Nanobody variants against a Mollicutes Asp23/Gls24 family envelope stress response protein

Target sequence: MFFVSTIDEFVVQTIREAVITVPGVVGLANFSANNKKDLSTNDIHKAIEFVIDKNIQHFKIHVILLYGVNILDILKEIQIRIKYELEKNFKNNIEHKVDVIVEDLI

Starting nanobody binder (numbered sequentially, not by an antibody scheme): QVQLQESGGGLVQAGGSLRLSCVASGRLSDSTSMVWFRQAPGKERKFVAAIKQERTKYAESVKGRFTISRDNAKNTVHLQMNSLKPEDTAVYYCHSKDRLTAEEYWGKGTQVTVSS

In silico complex, binder last:
């Protein structure tokens, strides 16, 4: 049986603020949405996936970006901010893997 | 094991104030975050405010109106709610999580109703 460790709510909300303030991020995306009408979300729990397996933390976040921006720079900035917040809140010896999924450009 | 009990809910006119309390029984370190959520009828549960040690976070919809605070001596967290709006009507839940087991603790909730 696998235990899925969940992130402290304070940390989750800190991550949300850090991501939505990156220039070029329009908002968060609901990864379970069935249509574009429901894609945008203000609930970070619908936009993140987090799994710890042994010593690797795998964090995924789904976003909507502004059309015409430098996507790679924005993705790197998001990864940096999330990794920083995760490393601040977890012990040494845990590897953090952060994936940023772009669900739409608008 | 931790048990959480909310109190302080009630009926208040728009523009009024209420102070919610959440009392924890059992062990809670000051490094454990305490969180308020709320749920309006037919809606999903939403984040309101959190406190961890001296740091606080707020939902955008309540910033400047709500203040979360902690009294470690009484093992209690408070939510001061000012300038209440009908949109704040909901059941308010206190929440914490065991750091080691990832087990979640929820109170039974306290009803806040804001009339126009």
């Amino acid at each position: 049986m696998f235990f899925v460790s969940t992130i402290d709510e304070f940390v989750v909300q800190t991550i949300r603020e850090a991501v939505i303030t990156v220039p070029g991020v329009v908002g968060l995306a609901n990864f379970s949405a069935n249509n574009k009408k429901d894609l945008s979300t203000n609930d970070i729990h619908k936009a993140i996936e987090f799994v710890i397996d042994k010593n690797i933390q795998h964090f995924k976040i789904h976003v909507i970006l502004l059309y015409g921006v430098n996507i790679l720079d924005i993705l790197k900035e998001i990864q940096i901010r999330i990794k920083y917040e995760l490393e601040k809140n977890f012990k040494n010896n845990i590897e953090h893997k952060v994936d940023v999924i772009v669900e739409d450009l608008i | 094991q931790v048990q959480l009990q909310e109190s302080g809910g009630g009926l208040v006119q728009a523009g009024g104030s209420l102070r919610l309390s959440c009392v924890a029984s059992g062990r809670l370190s000051d490094s454990t975050s305490m969180v308020w959520f709320r749920q309006a009828p037919g809606k999903e549960r939403k984040f309101v405010a959190a406190i961890k040690q001296e740091r606080t976070k707020y939902a955008e919809s309540v910033k400047g109106r709500f203040t979360i605070s902690r009294d470690n001596a009484k093992n209690t967290v408070h939510l001061q709610m000012n300038s209440l709006k009908p949109e704040d009507t909901a059941v308010y839940y206190c929440h914490s999580k065991d750091r080691l087991t990832a087990e979640e603790y929820w109170g039974k909730g306290t009803q806040v109703t804001v009339s126009s």

All structures and effects here were computed, not measured, with each effect coming from a comparison of predicted interfaces.

Variant 1. With p.Ser33Tyr and p.Ala50Val together, the binder seemed, in the model, to hold the target about as strongly as the template (the best design so far, here the starting one). In CDR1, Ser33 had hydrogen-bonded to target Asp8, whereas the tyrosine simply rested against it. In CDR2, valine kept alanine's contact with target Phe10. The pose shifted, which may have made room for the larger side chains. Neither swap was kept.

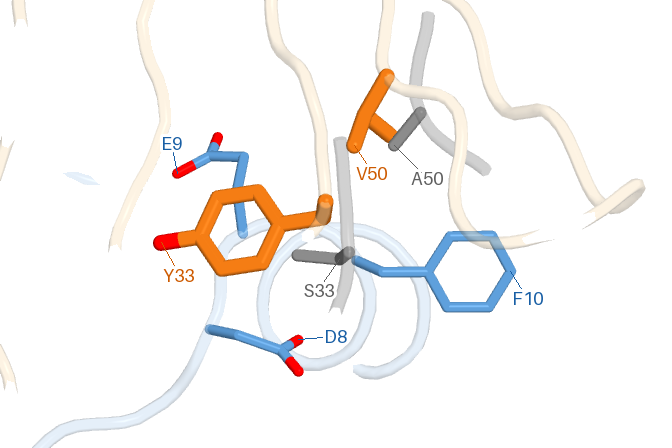
Swaps p.Ser33Tyr and p.Ala50Val near target Asp8, Glu9 and Phe10, with old side chains in gray, new ones in orange and target residues in blue. Throughout, dashed lines are the polar contacts of just the one model drawn; the text counts only contacts that most of the models share.

Variant 2. With the template as the baseline, p.Ser33His plus p.Arg55Trp lowered predicted affinity. The variant could not be placed reliably on the target. The swaps removed the serine that bonded to target Asp8 and a CDR2 arginine that lay against target Phe10, close to the like-charged Lys88. Any relief of that repulsion was apparently not enough, though the pair left each swap's share unclear.

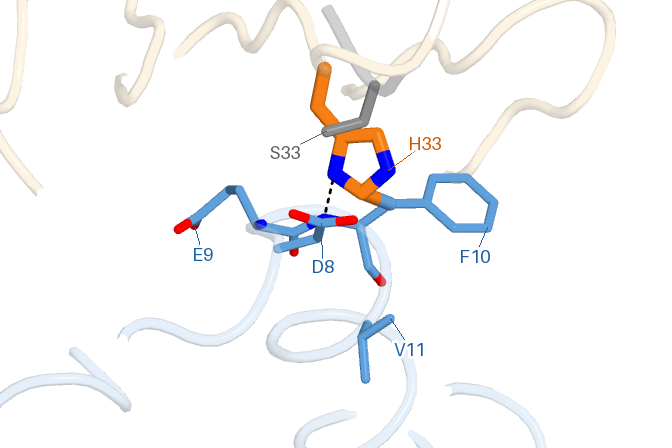
Swap p.Ser33His with target Asp8, Glu9, Phe10 and Val11.

Variant 3. The CDR1 swap p.Val35Arg in the binder was predicted to weaken binding. Val35 had sat against target Glu9, as had the binder's framework residues Phe37 and Phe47. Arginine could in principle pair with a glutamate, but no dependable complex emerged. A long, charged side chain may have fitted poorly where a compact, nonpolar one had been.

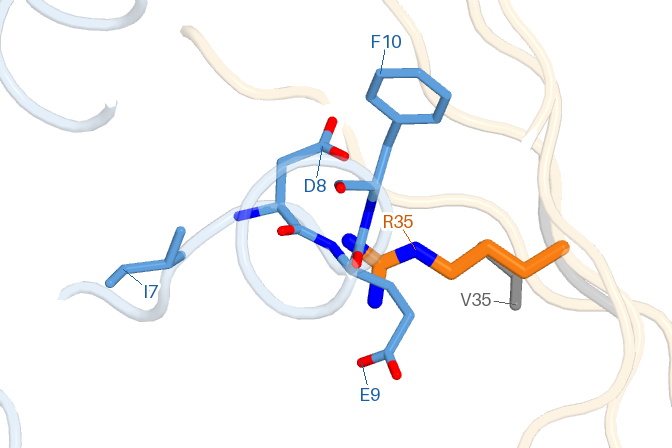
Swap p.Val35Arg, overlaid on the template's pose, with target Ile7, Asp8, Glu9 and Phe10.

Variant 4. The swap p.Ala50Pro left the nanobody a weaker binder in the prediction. Ala50 had touched target Phe10, and with proline the docking became uncertain. Proline is also small and nonpolar, but it restricts the backbone and lacks an amide hydrogen, so it may have disturbed the start of CDR2.

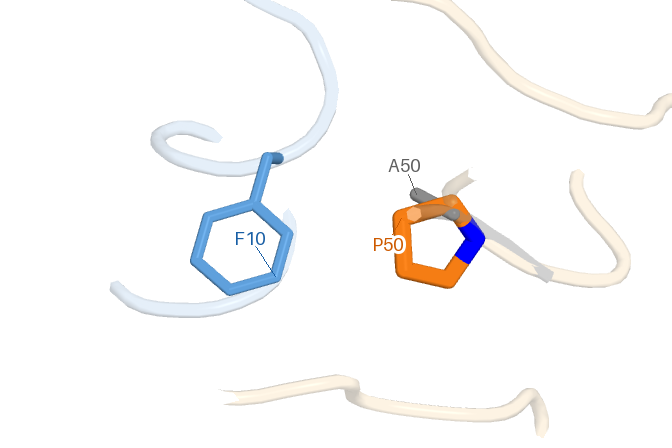
Swap p.Ala50Pro, overlaid on the template's pose, with target Phe10.

Variant 5. Basically, p.Lys52Arg moved predicted binding neither up nor down. In CDR2, Lys52 had leaned on target Phe10 and hydrogen-bonded to target Asn89. Arginine retained the first contact but not the second, while binder Arg99 gained a contact with target Phe90. The loss and gain may have offset each other, and the template stayed as it was.

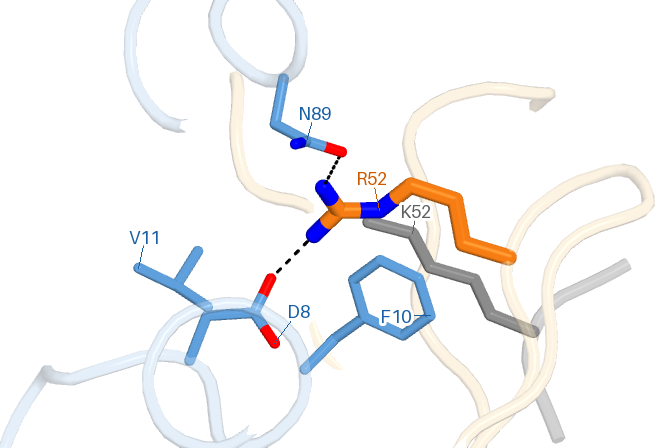
Swap p.Lys52Arg with target Asp8, Phe10, Val11 and Asn89.

Variant 6. For p.Ser33His alone versus the template, predicted binding was weaker. The serine's hydrogen bond to target Asp8 gave way to no well-defined arrangement, so histidine could do harm without the tryptophan of variant 2. Bulk alone was an unlikely reason, since the larger tyrosine had been tolerated alongside Val50.

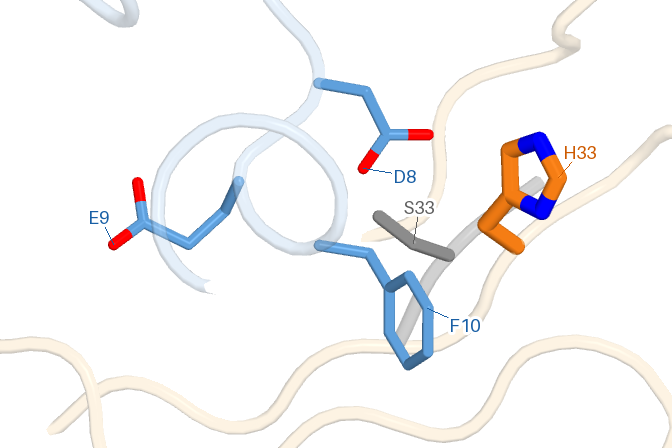
Swap p.Ser33His with target Asp8, Glu9 and Phe10.

Variant 7. The variant carrying p.Ser33Thr and p.Thr56Met seemed, by prediction, to bind less strongly than the template. Threonine preserved a hydroxyl like the one Ser33 had offered target Asp8, but added a methyl branch. Binder Thr56, in CDR2, had only grazed target Phe10. The model found no convincing placement, so neither swap could be singled out.

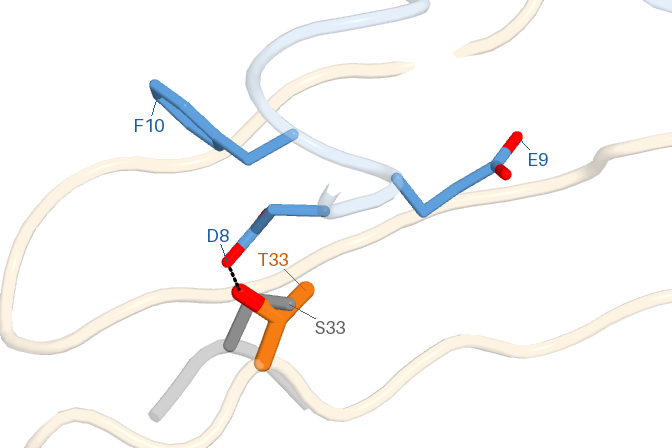
Swap p.Ser33Thr with target Asp8, Glu9 and Phe10.

Variant 8. Taking the template as the baseline, p.Lys97Phe raised predicted affinity by a large margin. In CDR3, Lys97 had touched target Thr6, while the phenylalanine lay against target Asp8 in a shifted pose. Binder Arg55 gained a salt bridge to target Glu85, and binder Arg99 settled against target Val11 and Phe90, although binder Ala50 lost touch with target Phe10. The rigid, uncharged ring probably helped by reseating the nanobody as well as through its own contact. This variant became the template.

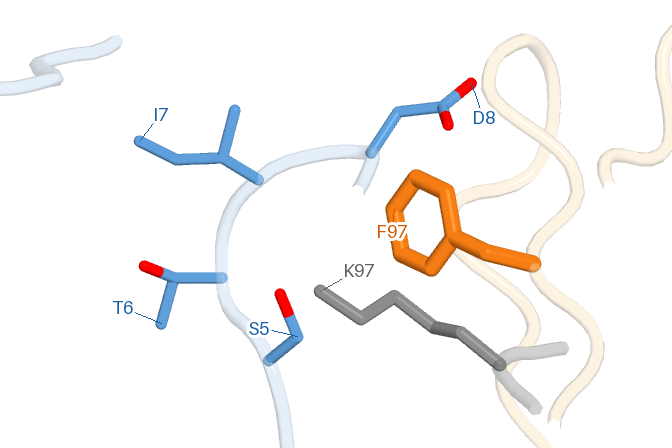
Swap p.Lys97Phe with target Ser5, Thr6, Ile7 and Asp8.

Variant 9. The paired swaps p.Val35Glu and p.Lys57Arg in the binder were predicted to weaken binding sharply. Lys57, in CDR2, had stretched along the target helix over Phe10, Gln13, Thr14 and Glu17, forming a salt bridge with the last. Arginine preserved that charge, whereas Glu35 put an acid where valine had met target Glu9. Repulsion there was plausible, but the complex was too uncertain to show it.

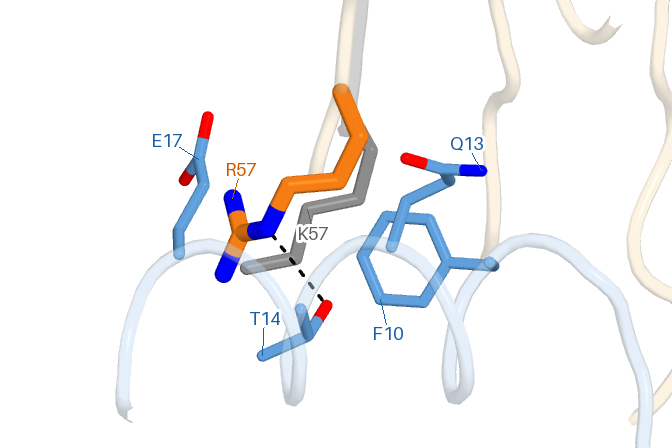
Swap p.Lys57Arg with target Phe10, Gln13, Thr14 and Glu17.

Variant 10. Together, p.Ser33Glu and p.Lys57Arg left the nanobody a much weaker binder in the model, again without a trustworthy pose. Glutamate replaced the hydrogen-bond donor facing target Asp8 with a like charge, which might have repelled it. The pair did not separate that effect from the swap opposite target Glu17.

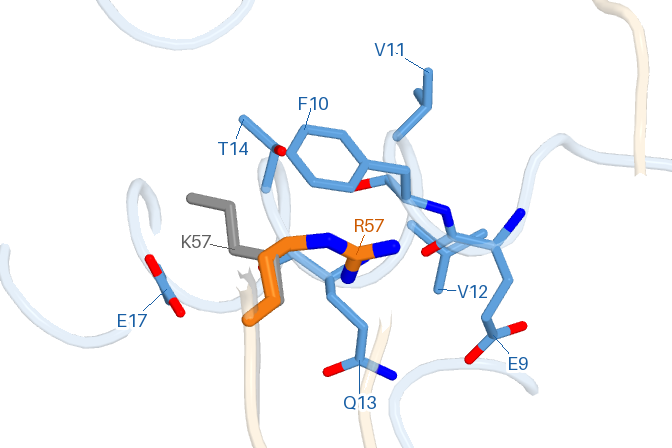
Swap p.Lys57Arg, overlaid on the template's pose, with target residues including Phe10, Gln13, Thr14 and Glu17.

Variant 11. Basically, p.Ser33Ala pushed predicted binding downward. Lacking the hydroxyl, alanine could not bond to target Asp8 and only brushed it and target Phe10. The pose moved, and binder Arg55 lost its salt bridge to target Glu85. Binder Arg99 gave up target Val11 and its hydrogen bond to His96, bonding to the Asn89 backbone instead. This suggested that the serine helped hold the wider interface in register.

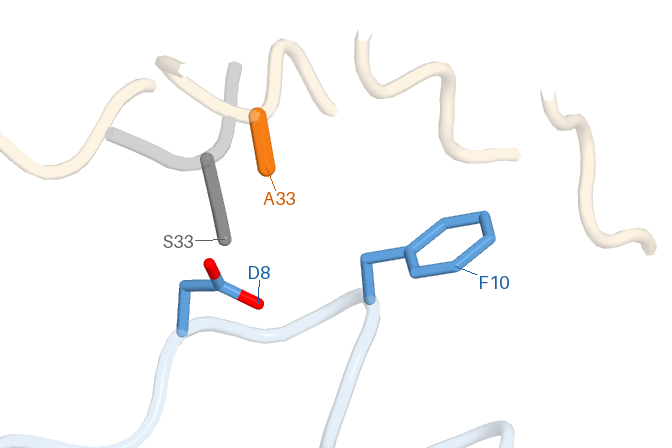
Swap p.Ser33Ala with target Asp8 and Phe10.

Variant 12. For p.Val35Asn versus the template, predicted binding was far weaker. Valine's contact with target Glu9 was not replaced by any reliable docking. Asparagine is close to valine in size but polar, so together with the arginine and glutamate variants it pointed to a need for a nonpolar side chain here.

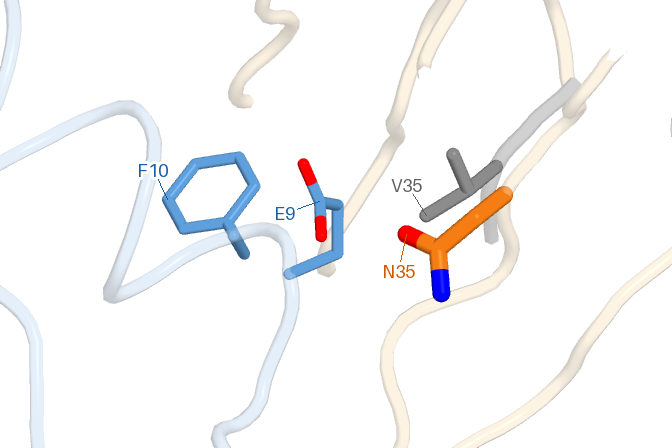
Swap p.Val35Asn with target Glu9 and Phe10.

Variant 13. It seemed from the model that the p.Ser33Arg variant bound far less strongly than the template. A salt bridge to target Asp8 was conceivable in place of the serine's hydrogen bond, but the nanobody found no settled position. Complementary charge apparently could not substitute for the geometry of the short hydroxyl side chain.

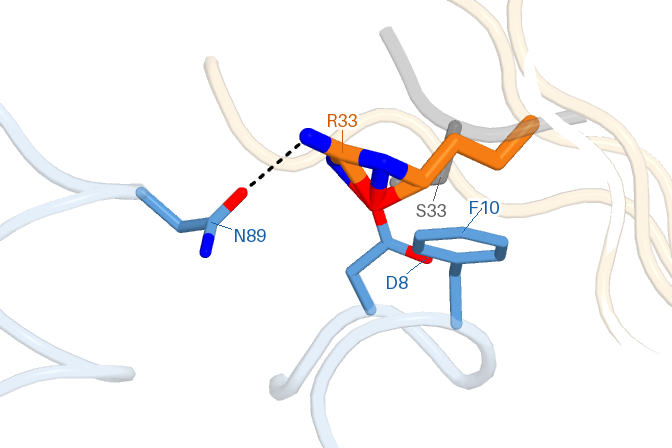
Swap p.Ser33Arg with target Asp8, Phe10 and Asn89.

Variant 14. Relative to the template, p.Lys57Arg alone kept predicted affinity near baseline. Like lysine, arginine ran along target Phe10, Gln13 and Thr14 and formed the salt bridge with Glu17. It added a hydrogen bond to Thr14, and binder Ala50 regained target Phe10, without clear benefit. Lys57 was retained. The result implicated the glutamates as the likelier cause of the losses in variants 9 and 10.

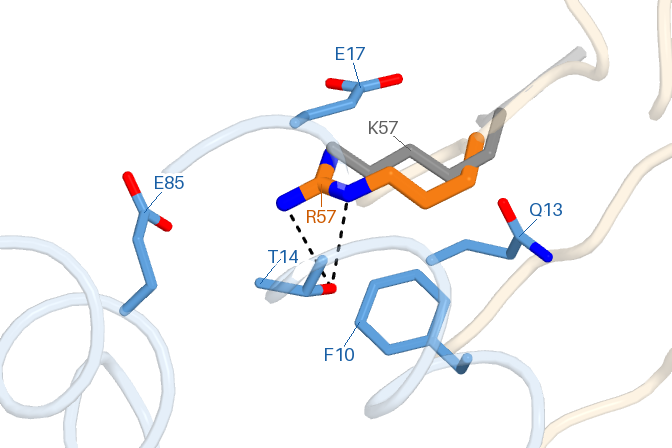
Swap p.Lys57Arg with target Phe10, Gln13, Thr14, Glu17 and Glu85.

Variant 15. The CDR2 swap p.Lys52Arg, now in a binder carrying Phe97, was predicted to strengthen binding. In this template Lys52 had touched target Phe10 and formed a salt bridge with target Asp8. Arginine kept the Phe10 contact and dropped the bridge, while binder Arg55 gained a hydrogen bond to the backbone of target Glu85. The same swap had been neutral in variant 5, so its value probably depended on the pose that came with Phe97. It was carried into the new template.

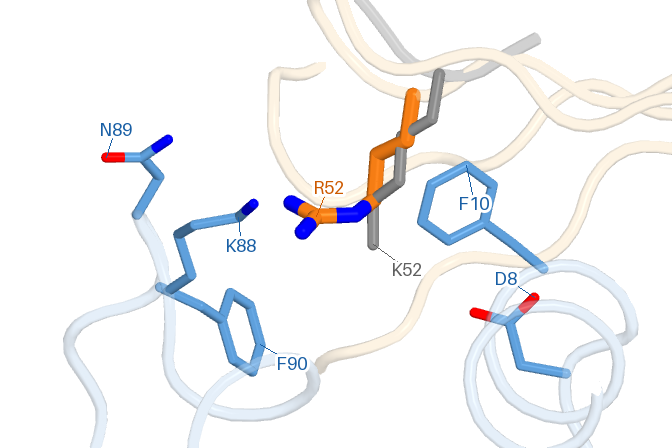
Swap p.Lys52Arg with target Asp8, Phe10, Lys88, Asn89 and Phe90.

Variant 16. Combining p.Ser31Thr and p.Ala102Gly left the nanobody a stronger binder in the prediction. In CDR1, Ser31 had hardly reached target Phe90, but threonine, with its extra methyl group, sat against the ring, while binder Leu100 lost its contact there. Position 102, in CDR3, had no persistent target contact before or after, though glycine could have changed the loop's flexibility. Neither swap was tested alone, and both entered the template.

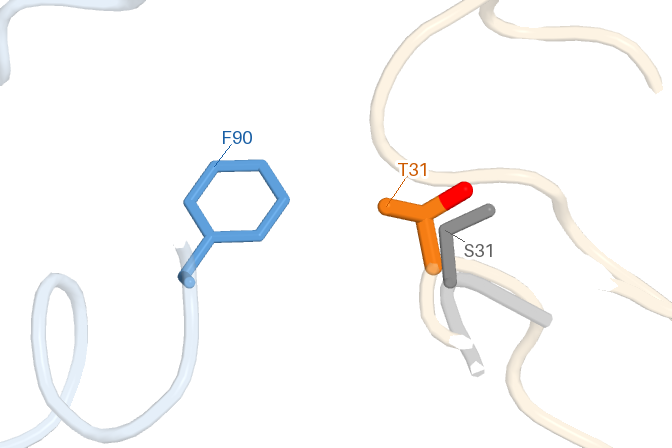
Swap p.Ser31Thr with target Phe90.

Variant 17. Basically, p.Ala50Met with p.Leu100Phe pushed predicted binding steeply downward. Binder Ala50 had been touching target Phe10, and binder Leu100, in CDR3, had rested on target Asn92 and Ile94. Both replacements were nonpolar but larger, and no credible complex was obtained. Crowding at either site could have been responsible.

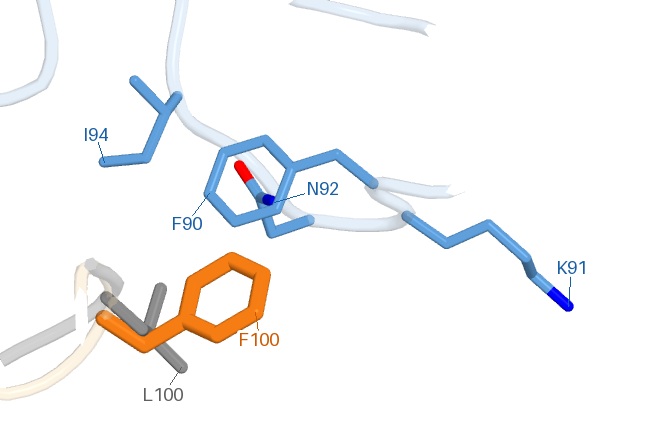
Swap p.Leu100Phe, overlaid on the template's pose, with target Phe90, Lys91, Asn92 and Ile94.

Variant 18. For p.Arg52Ser versus the template, predicted binding was weaker. Here Arg52 had hydrogen-bonded to the backbone of target Lys88 and Asn89. Serine still touched target Phe10 but was probably too short to reach that loop. Binder Thr31 came off target Phe90, and binder Arg99 traded target Val11 and the Leu86 backbone for a salt bridge with Asp8. That bridge and a new hydrogen bond from binder Arg55 to target Asn89 did not compensate.

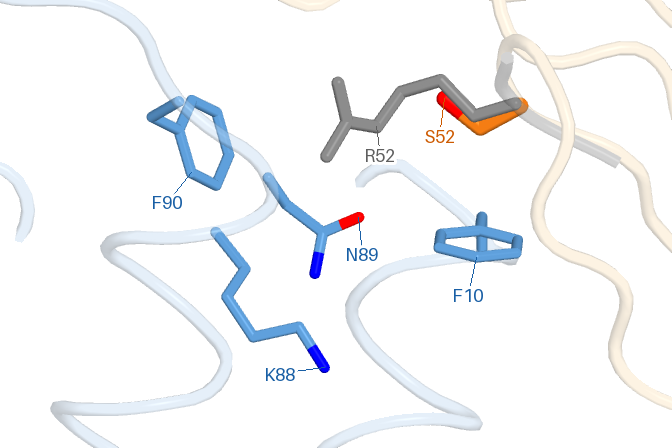
Swap p.Arg52Ser with target Phe10, Lys88, Asn89 and Phe90.

Variant 19. The p.Arg99Ser variant seemed, in the model, to bind less strongly than the template. Arg99, in CDR3, had lain against target Val11, Leu86 and Phe90 and hydrogen-bonded to His96 and the Leu86 backbone. Serine merely skimmed target Asp8 and Ile94. As the pose shifted, binder Arg52 reached target Phe90 and Arg55 bonded to target Asn89, but the binder's Thr31 and Ala50 contacts and the bridge to target Glu85 were lost. Arginine's long stem and polar tip both appeared to matter.

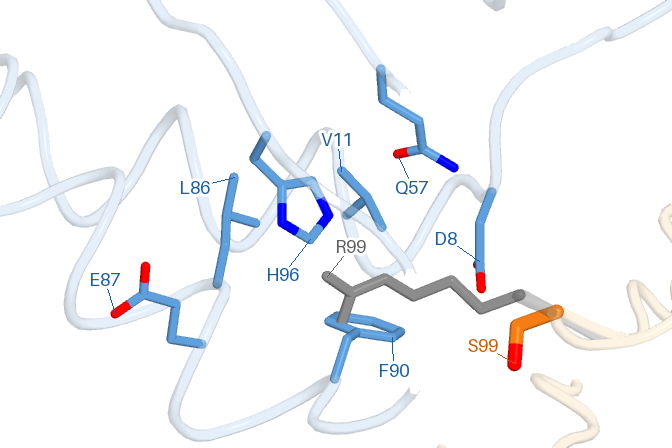
Swap p.Arg99Ser with target residues including Asp8, Val11, Leu86, Phe90 and His96.

The best design overall was variant 16, carrying p.Ser31Thr, p.Lys52Arg, p.Lys97Phe and p.Ala102Gly. Its interface was modelled with confidence, and its predicted binding was far better than that of the starting nanobody.

Final sequence: QVQLQESGGGLVQAGGSLRLSCVASGRLSDTTSMVWFRQAPGKERKFVAAIRQERTKYAESVKGRFTISRDNAKNTVHLQMNSLKPEDTAVYYCHSFDRLTGEEYWGKGTQVTVSS

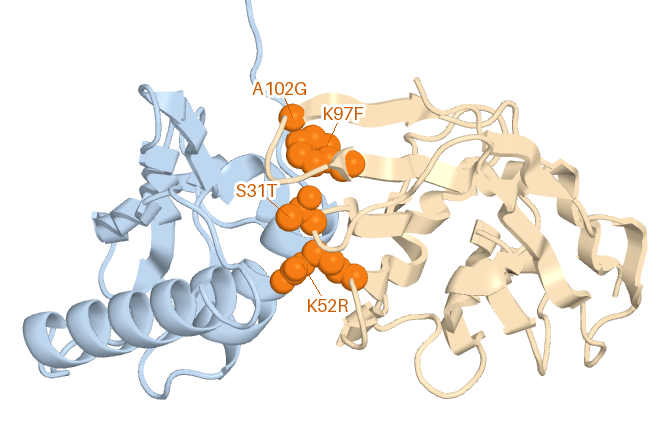
The whole final complex, with the target in pale blue, the binder in pale orange and the side chains that differ from the start as orange spheres.

Along the target's Thr6 to Glu17 stretch, the predictions favored a phenylalanine at binder position 97, covering Thr6, Ile7 and Asp8, and a serine at 33, hydrogen-bonded to Asp8. Target Glu9 was best met by nonpolar Val35, alongside the untested framework residues Phe37 and Phe47. Target Phe10 lay against the binder's small Ala50 and the long side chains at 52, 55 and 57. Lysine and arginine served equally at 57, bridging to target Glu17.

Along the target's Glu85 to His96 stretch, the predictions favored long hydrogen-bond donors: binder Arg52 to reach the backbone of Lys88 and Asn89, and Arg99 to lie over Leu86, Phe90 and nearby Val11 while bonding to His96. Binder Arg55 paired with target Glu85, Thr31 met target Phe90, and Leu100 met target Asn92 and Ile94, though these positions were only varied in combination.

The predictions argued against polar or charged residues at binder position 35, even a charge opposite to the target's, and against proline at 50, serine at 52 or 99, and Met50 together with Phe100. They also favored leaving Ser33 in place, since every replacement was in a variant with weaker predicted binding except tyrosine paired with Val50, which only broke even.